# Shaping a minibinder against ribosomal protein bS6

A tyrosine on a loop was the most distinctive residue of this site, which also took in several strands and a stretch of helix. The target was small ribosomal subunit protein bS6 from an unclassified Zixibacteria organism, and the binder was a 70-residue helical miniprotein. All structures and effects on binding here came from a predictive model, not from laboratory measurement.

Target: MRKYESTYILDPSLEANTIEERITKFNSTIISNGGNIIKLDRWGVRNLAYPIAGKSQGFYVLTLFEGKKETLVELERAYRLDEQVLRHLTIVLEKKQLKVLEKARESAPQA

Starting binder: QELYAEIAKEIKKEEKGGRASAEELLLKYYAFLSPEEKAEFLAVYGDKKNKEAAERELREILRKIKERLQ

That tyrosine, target Tyr50, began beside binder Val44, Asp47, Ala54 and Glu57. The binder's third helix lay across the strands, while its first two reached the target helix. Each round changed the incumbent, the best design so far, and was compared with it.

## Round 1: Glu36→Gln + Ala39→Phe

Predicted binding was unchanged. Gln36 gave up the salt bridge to target Arg46, while Phe39 kept its backbone hydrogen bond to target Tyr60 and spread over neighboring Trp43 and Arg46. Added packing may have offset the lost charge pair. Neither change was kept.

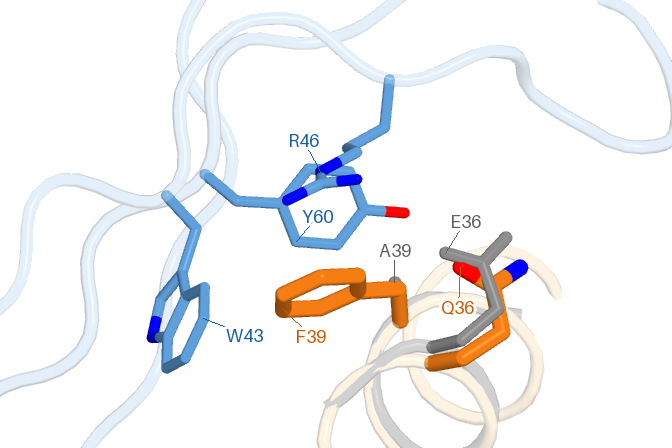
Ala39→Phe and Glu36→Gln are shown with target Trp43, Arg46 and Tyr60, with old side chains gray, new ones orange and target residues blue. Each close-up shows one of several predicted models, with close polar atoms joined by dashes; the text follows the consensus of the predictions, so the two can differ.

## Round 2: Leu3→Ala

The design ranked level with the incumbent, which stayed. Leucine in the first helix had rested against target Val100, which alanine hardly reached. Binder Tyr4 picked up target Ala104, perhaps compensating.

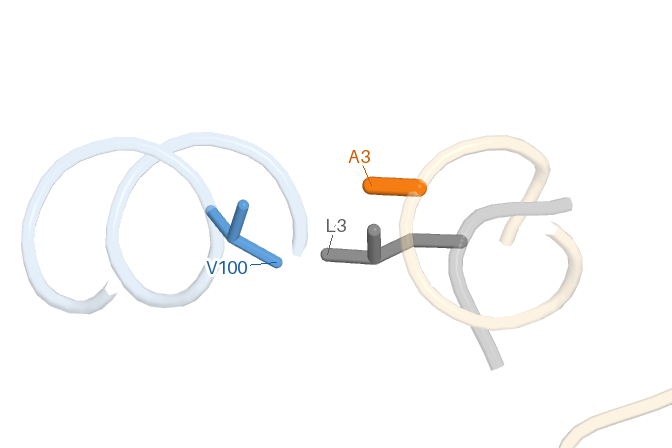
Leu3→Ala is shown with target Val100.

## Round 3: Ala43→Tyr + Val44→Tyr

This pair was predicted to bind more weakly and was dropped. Tyr43 traded a backbone hydrogen bond to target Arg87 for contacts along the loop from Leu48 to Tyr50. Tyr44 also met that loop, and binder Glu57 lost target Tyr50. Two large rings may have crowded the third helix's end.

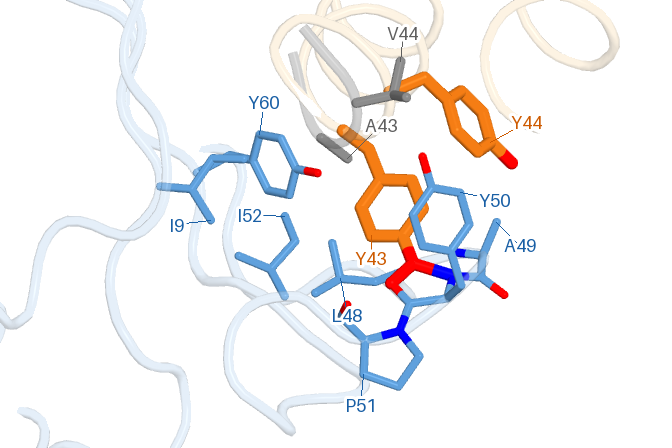
Ala43→Tyr and Val44→Tyr are shown with target Ile9, Leu48 through Ile52, and Tyr60.

## Round 4: Tyr30→His + Ala31→Trp

The ranking hardly moved, and neither change was retained. In the second helix, His30 still covered target Leu89 and Ile91 but lacked tyrosine's hydrogen bond to target Thr7. Trp31 extended beyond target Gln97 to Val100 and Leu101, while binder Phe32 lost Gln97 and Val100. One aromatic apparently replaced another.

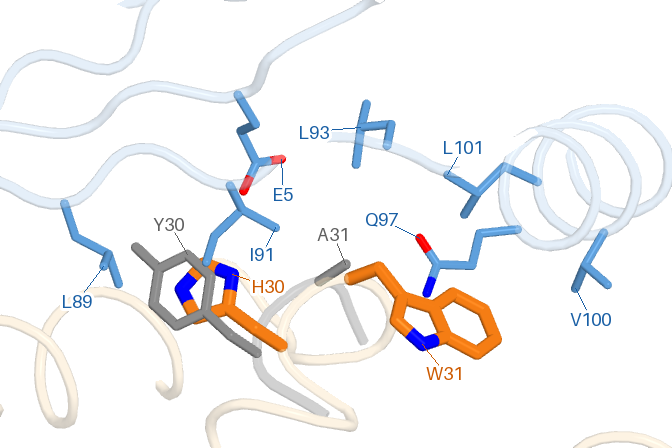
Ala31→Trp and Tyr30→His are shown with target residues including Leu89, Ile91, Gln97, Val100 and Leu101.

## Round 5: Ala43→Pro + Ala53→Lys

Predicted binding improved, making this the incumbent. Pro43 preserved the backbone hydrogen bond to target Arg87 and nestled against target Ile9 and Ile52, suggesting that a compact nonpolar ring suited the spot. In the fourth helix, Lys53 lay along target Tyr50, which alanine had only grazed. Either change could have contributed.

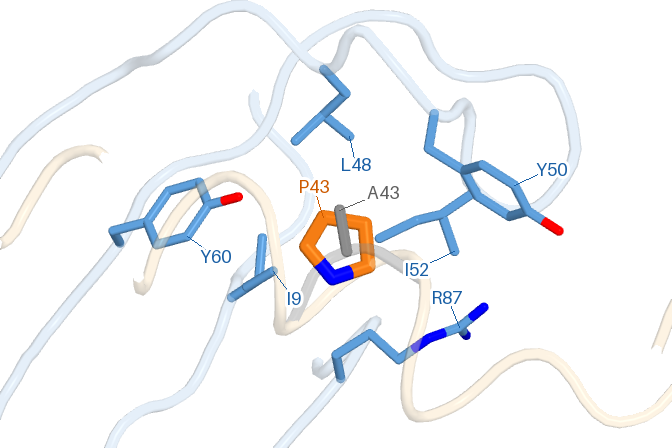
Ala43→Pro is shown with target Ile9, Leu48, Tyr50, Ile52, Tyr60 and Arg87.

## Round 6: Pro35→Arg

This single change was superior by the score and was carried forward. Like proline, arginine sat against target Trp43, but it also formed a salt bridge with target Asp41. That pairing probably outweighed any repulsion from target Arg46, which it also touched.

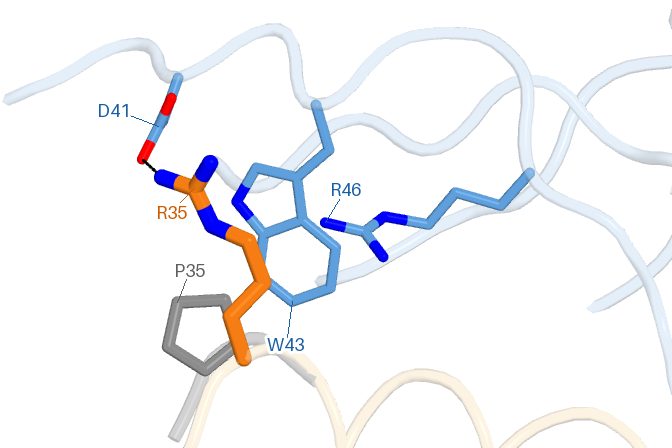
Pro35→Arg is shown with target Asp41, Trp43 and Arg46.

## Round 7: Lys53→Ile

Predicted binding was reduced, so lysine stayed. Its flexible chain had rested on target Tyr50, whereas the shorter, branched isoleucine scarcely met the ring. An awkward fit was possible, though the contacts did not establish the cause.

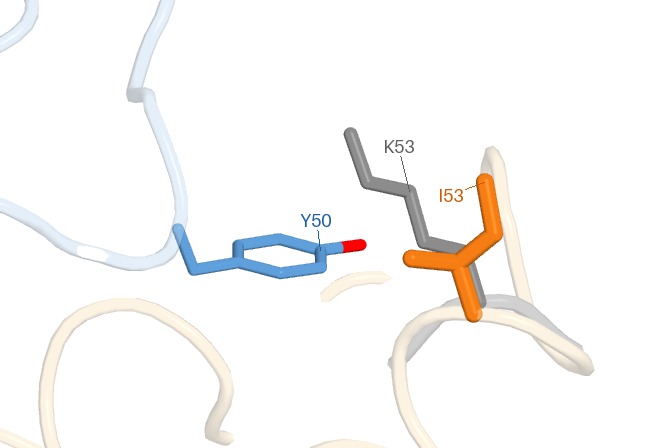
Lys53→Ile is shown with target Tyr50, with the old binder overlaid on the new pose.

## Round 8: Leu27→Lys + Glu57→Ile

The pair was predicted to bind more tightly and became the incumbent. Lys27 largely let go of target Leu89, while Ile57 offered target Tyr50 a more hydrophobic partner than glutamate. The first helix also engaged further: binder Leu3 met target Lys99, Tyr4 met Val100, and Glu10 formed a salt bridge with Lys96. Credit could not be divided between the changes.

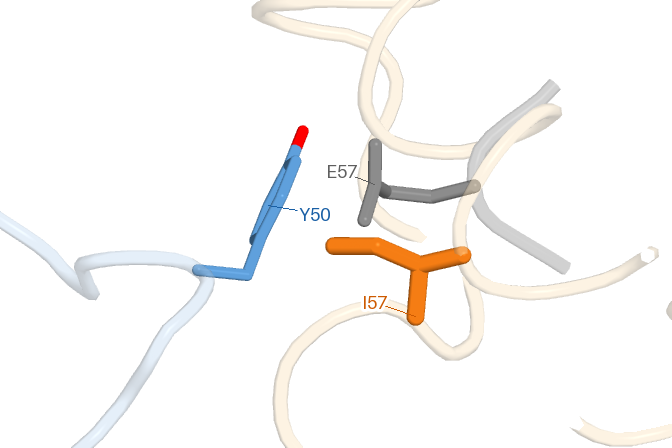
Glu57→Ile is shown with target Tyr50.

## Round 9: Tyr30→Val

Valine ranked worse and was discarded. It still touched target Leu89 and Ile91 but lost the hydrogen bond to Thr7, and several contacts around the target loop disappeared. Histidine had lost that bond without a net penalty, albeit alongside Trp31, so the ring's coverage may have mattered too.

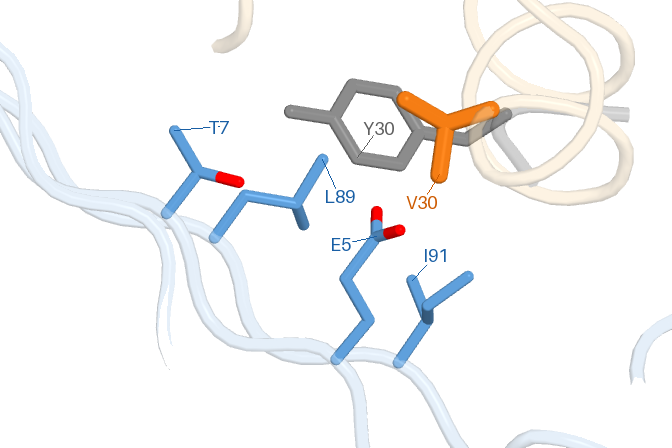
Tyr30→Val is shown with target Glu5, Thr7, Leu89 and Ile91.

## Round 10: Leu3→Ala + Lys49→Arg

The computed effect was neutral, leaving the incumbent in place. Ala3 surrendered most of leucine's contact with the target helix. In the binder's loop, lysine had only brushed target Tyr50, whereas Arg49 hydrogen-bonded to the backbone of target Pro51. However, it approached positively charged target Arg87, which lost contact with binder Asp47, so gains and costs may have cancelled.

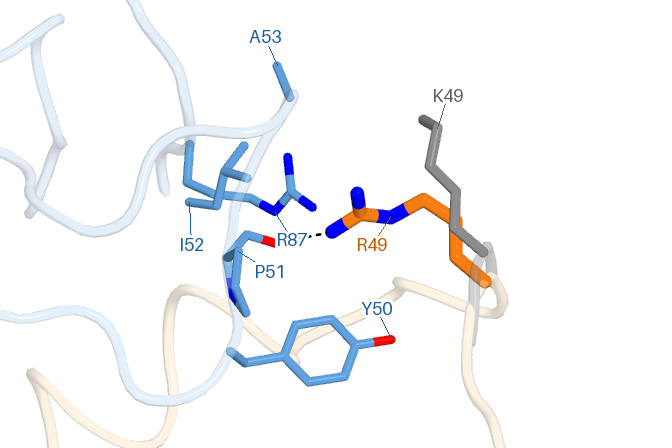
Lys49→Arg is shown with target Tyr50 through Ala53 and Arg87.

## Round 11: Ala31→Val + Ala54→Val

This combination was computed to be strongly unfavorable and was rejected. Val31 left target Gln97 for Ile91, Leu93 and Leu101, Val54 stayed on target Tyr50, and binder Leu3 and Phe32 lost contacts with the target helix. Since tryptophan had been tolerated at 31, size alone seemed an unlikely cause there. Valine's branching, which suits helices poorly, could have hurt at either position.

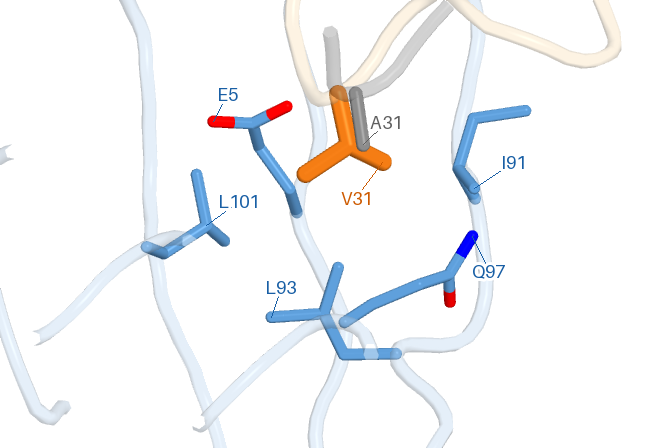
Ala31→Val is shown with target Glu5, Ile91, Leu93, Gln97 and Leu101.

## Round 12: Asn50→Asp + Ala54→Val

The variant was inferior by the score and was set aside. Binder Asn50 had leaned on target Tyr50 and made a backbone hydrogen bond with it, but aspartate all but disengaged. Val54 kept touching the ring, while the first helix lost its round 8 gains. Either change could have shifted the binder.

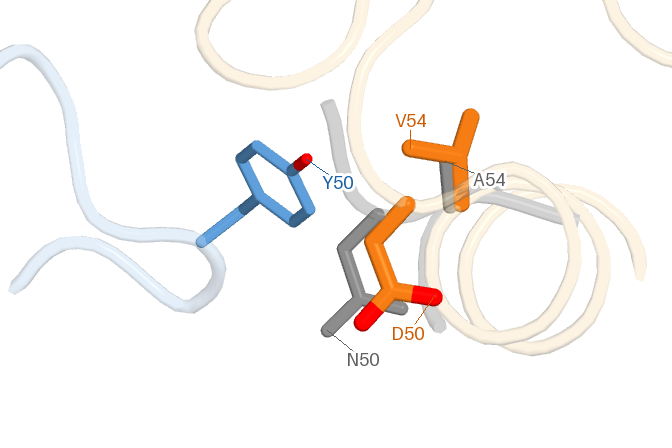
Asn50→Asp and Ala54→Val are shown with target Tyr50.

## Round 13: Lys49→Arg + Lys51→Pro

Predicted binding stayed about the same, and neither change was adopted. Arg49 again bonded to the backbone of target Pro51 and approached target Arg87, which again lost contact with binder Asp47. Binder position 51, at the start of the fourth helix, stayed off the interface with either residue.

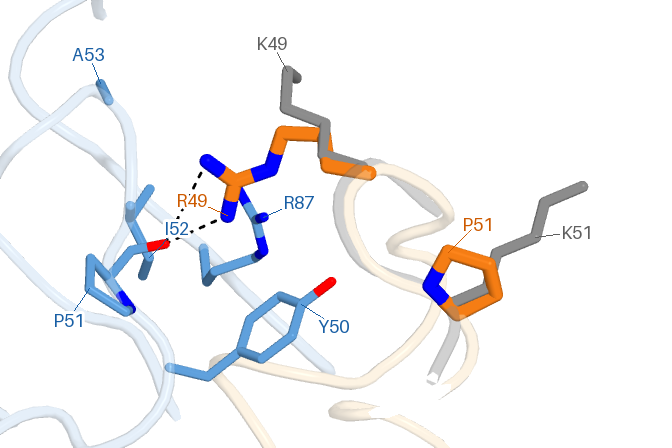
Lys49→Arg and Lys51→Pro are shown with target Tyr50 through Ala53 and Arg87.

## Round 14: Leu3→Ala

Alone on this incumbent, the change again ranked about even, so leucine remained. Packing against target Lys99 and Val100 faded, while binder Tyr4 found target Ala104 and Phe32 found Leu101. This edge of the interface seemed able to rearrange at little cost.

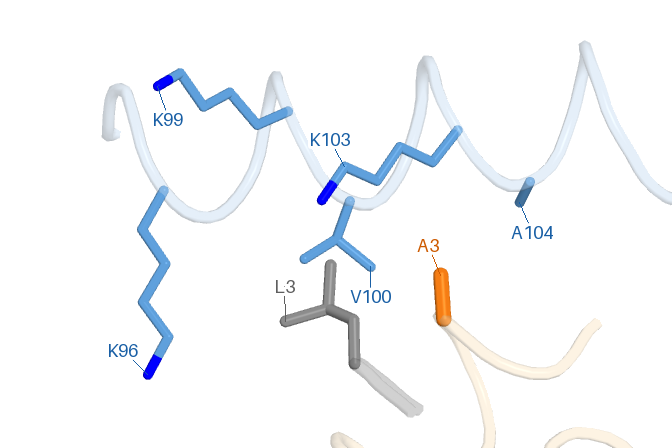
Leu3→Ala is shown with target Lys96, Lys99, Val100, Lys103 and Ala104.

## Round 15: Gln1→Lys + Glu10→Asp

Predicted binding was sharply reduced, and the incumbent stood. Position 1 made no lasting target contact either way. Asp10, a methylene shorter than glutamate, lost the salt bridge to target Lys96, and binder Leu3, Tyr4 and Phe32 shed contacts with the same helix. Lost reach was the likelier cause, though it was not isolated.

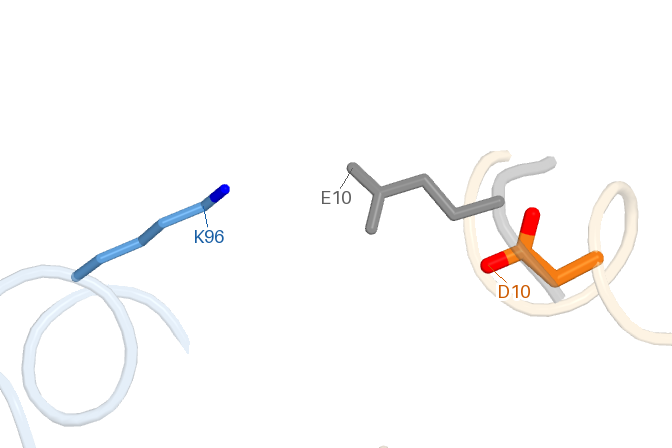
Glu10→Asp is shown with target Lys96.

## Round 16: Lys53→Ala + Ile65→Leu

The pair ranked no better and no worse, and was not kept. Ala53 lost lysine's hydrogen bond to the backbone of target Ala49 and most of its contact with Tyr50, while position 65 remained away from the target. Unless Leu65 compensated, those contacts were dispensable, so isoleucine's earlier penalty more likely reflected its shape.

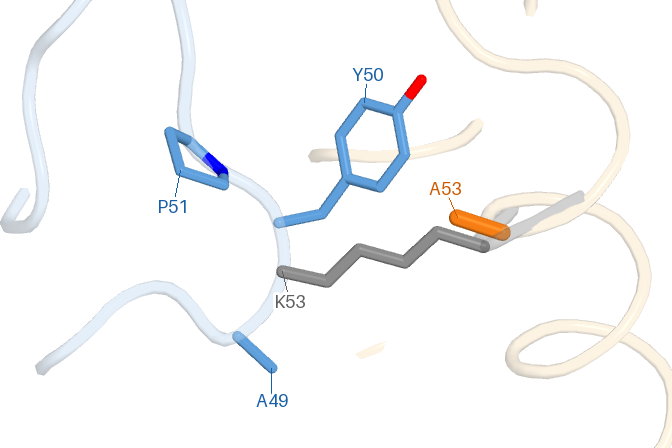
Lys53→Ala is shown with target Ala49, Tyr50 and Pro51.

## Round 17: Tyr45→Thr + Ala54→Phe

This design ranked far worse and was dropped. In the binder's loop, Thr45 exchanged tyrosine's packing against target Leu89 for a backbone hydrogen bond to Arg87. Phe54 still touched target Tyr50, while binder Asp47 lost contact with target Arg87. Uncovering the leucine or crowding the tyrosine could each have been responsible.

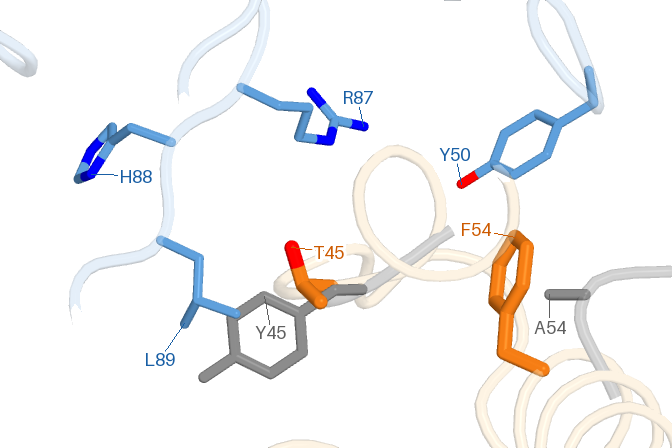
Tyr45→Thr and Ala54→Phe are shown with target Tyr50, Arg87, His88 and Leu89.

## The final design

The round 8 design was the overall best, carrying Leu27→Lys + Pro35→Arg + Ala43→Pro + Ala53→Lys + Glu57→Ile. It ranked far better than the start, with a confidently predicted interface.

Final binder: QELYAEIAKEIKKEEKGGRASAEELLKKYYAFLSREEKAEFLPVYGDKKNKEKAERILREILRKIKERLQ

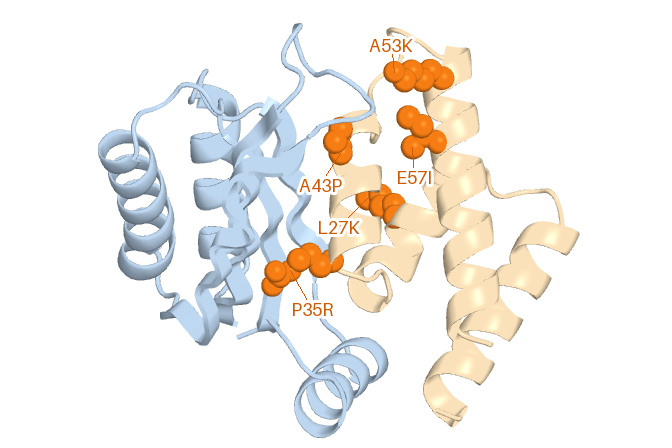
The final complex is shown with the target pale blue, the binder pale orange and the changed side chains as orange spheres.

## What this target wants from a binder

Around target Tyr50, the predictions favored a close-fitting cradle of binder Val44, Asp47, Asn50, Ala54 and Ile57, with Asp47 also pairing with target Arg87. Position 53 accepted lysine or alanine.

Across the strands, they favored compact Pro43 against target Ile9 and Ile52, and rings at binder 30 and 45 over target Leu89, with binder Leu42 packed nearby. Charges were complementary: binder Arg35 met target Asp41, Glu36 met Arg46, and Lys38 met Glu5. Arg35 was the only improvement traced to a single change.

At the target helix, the favored arrangement had binder Phe32 against target Val100 and an acid at 10 long enough to reach target Lys96. Binder Leu3 was optional.

The predictions argued against valine at binder position 30 and isoleucine at 53. Less certainly, because these came only in pairs, they disfavored enlarging Ala54, tyrosines at 43 and 44, valine at 31, threonine at 45, and aspartate at 10 or 50.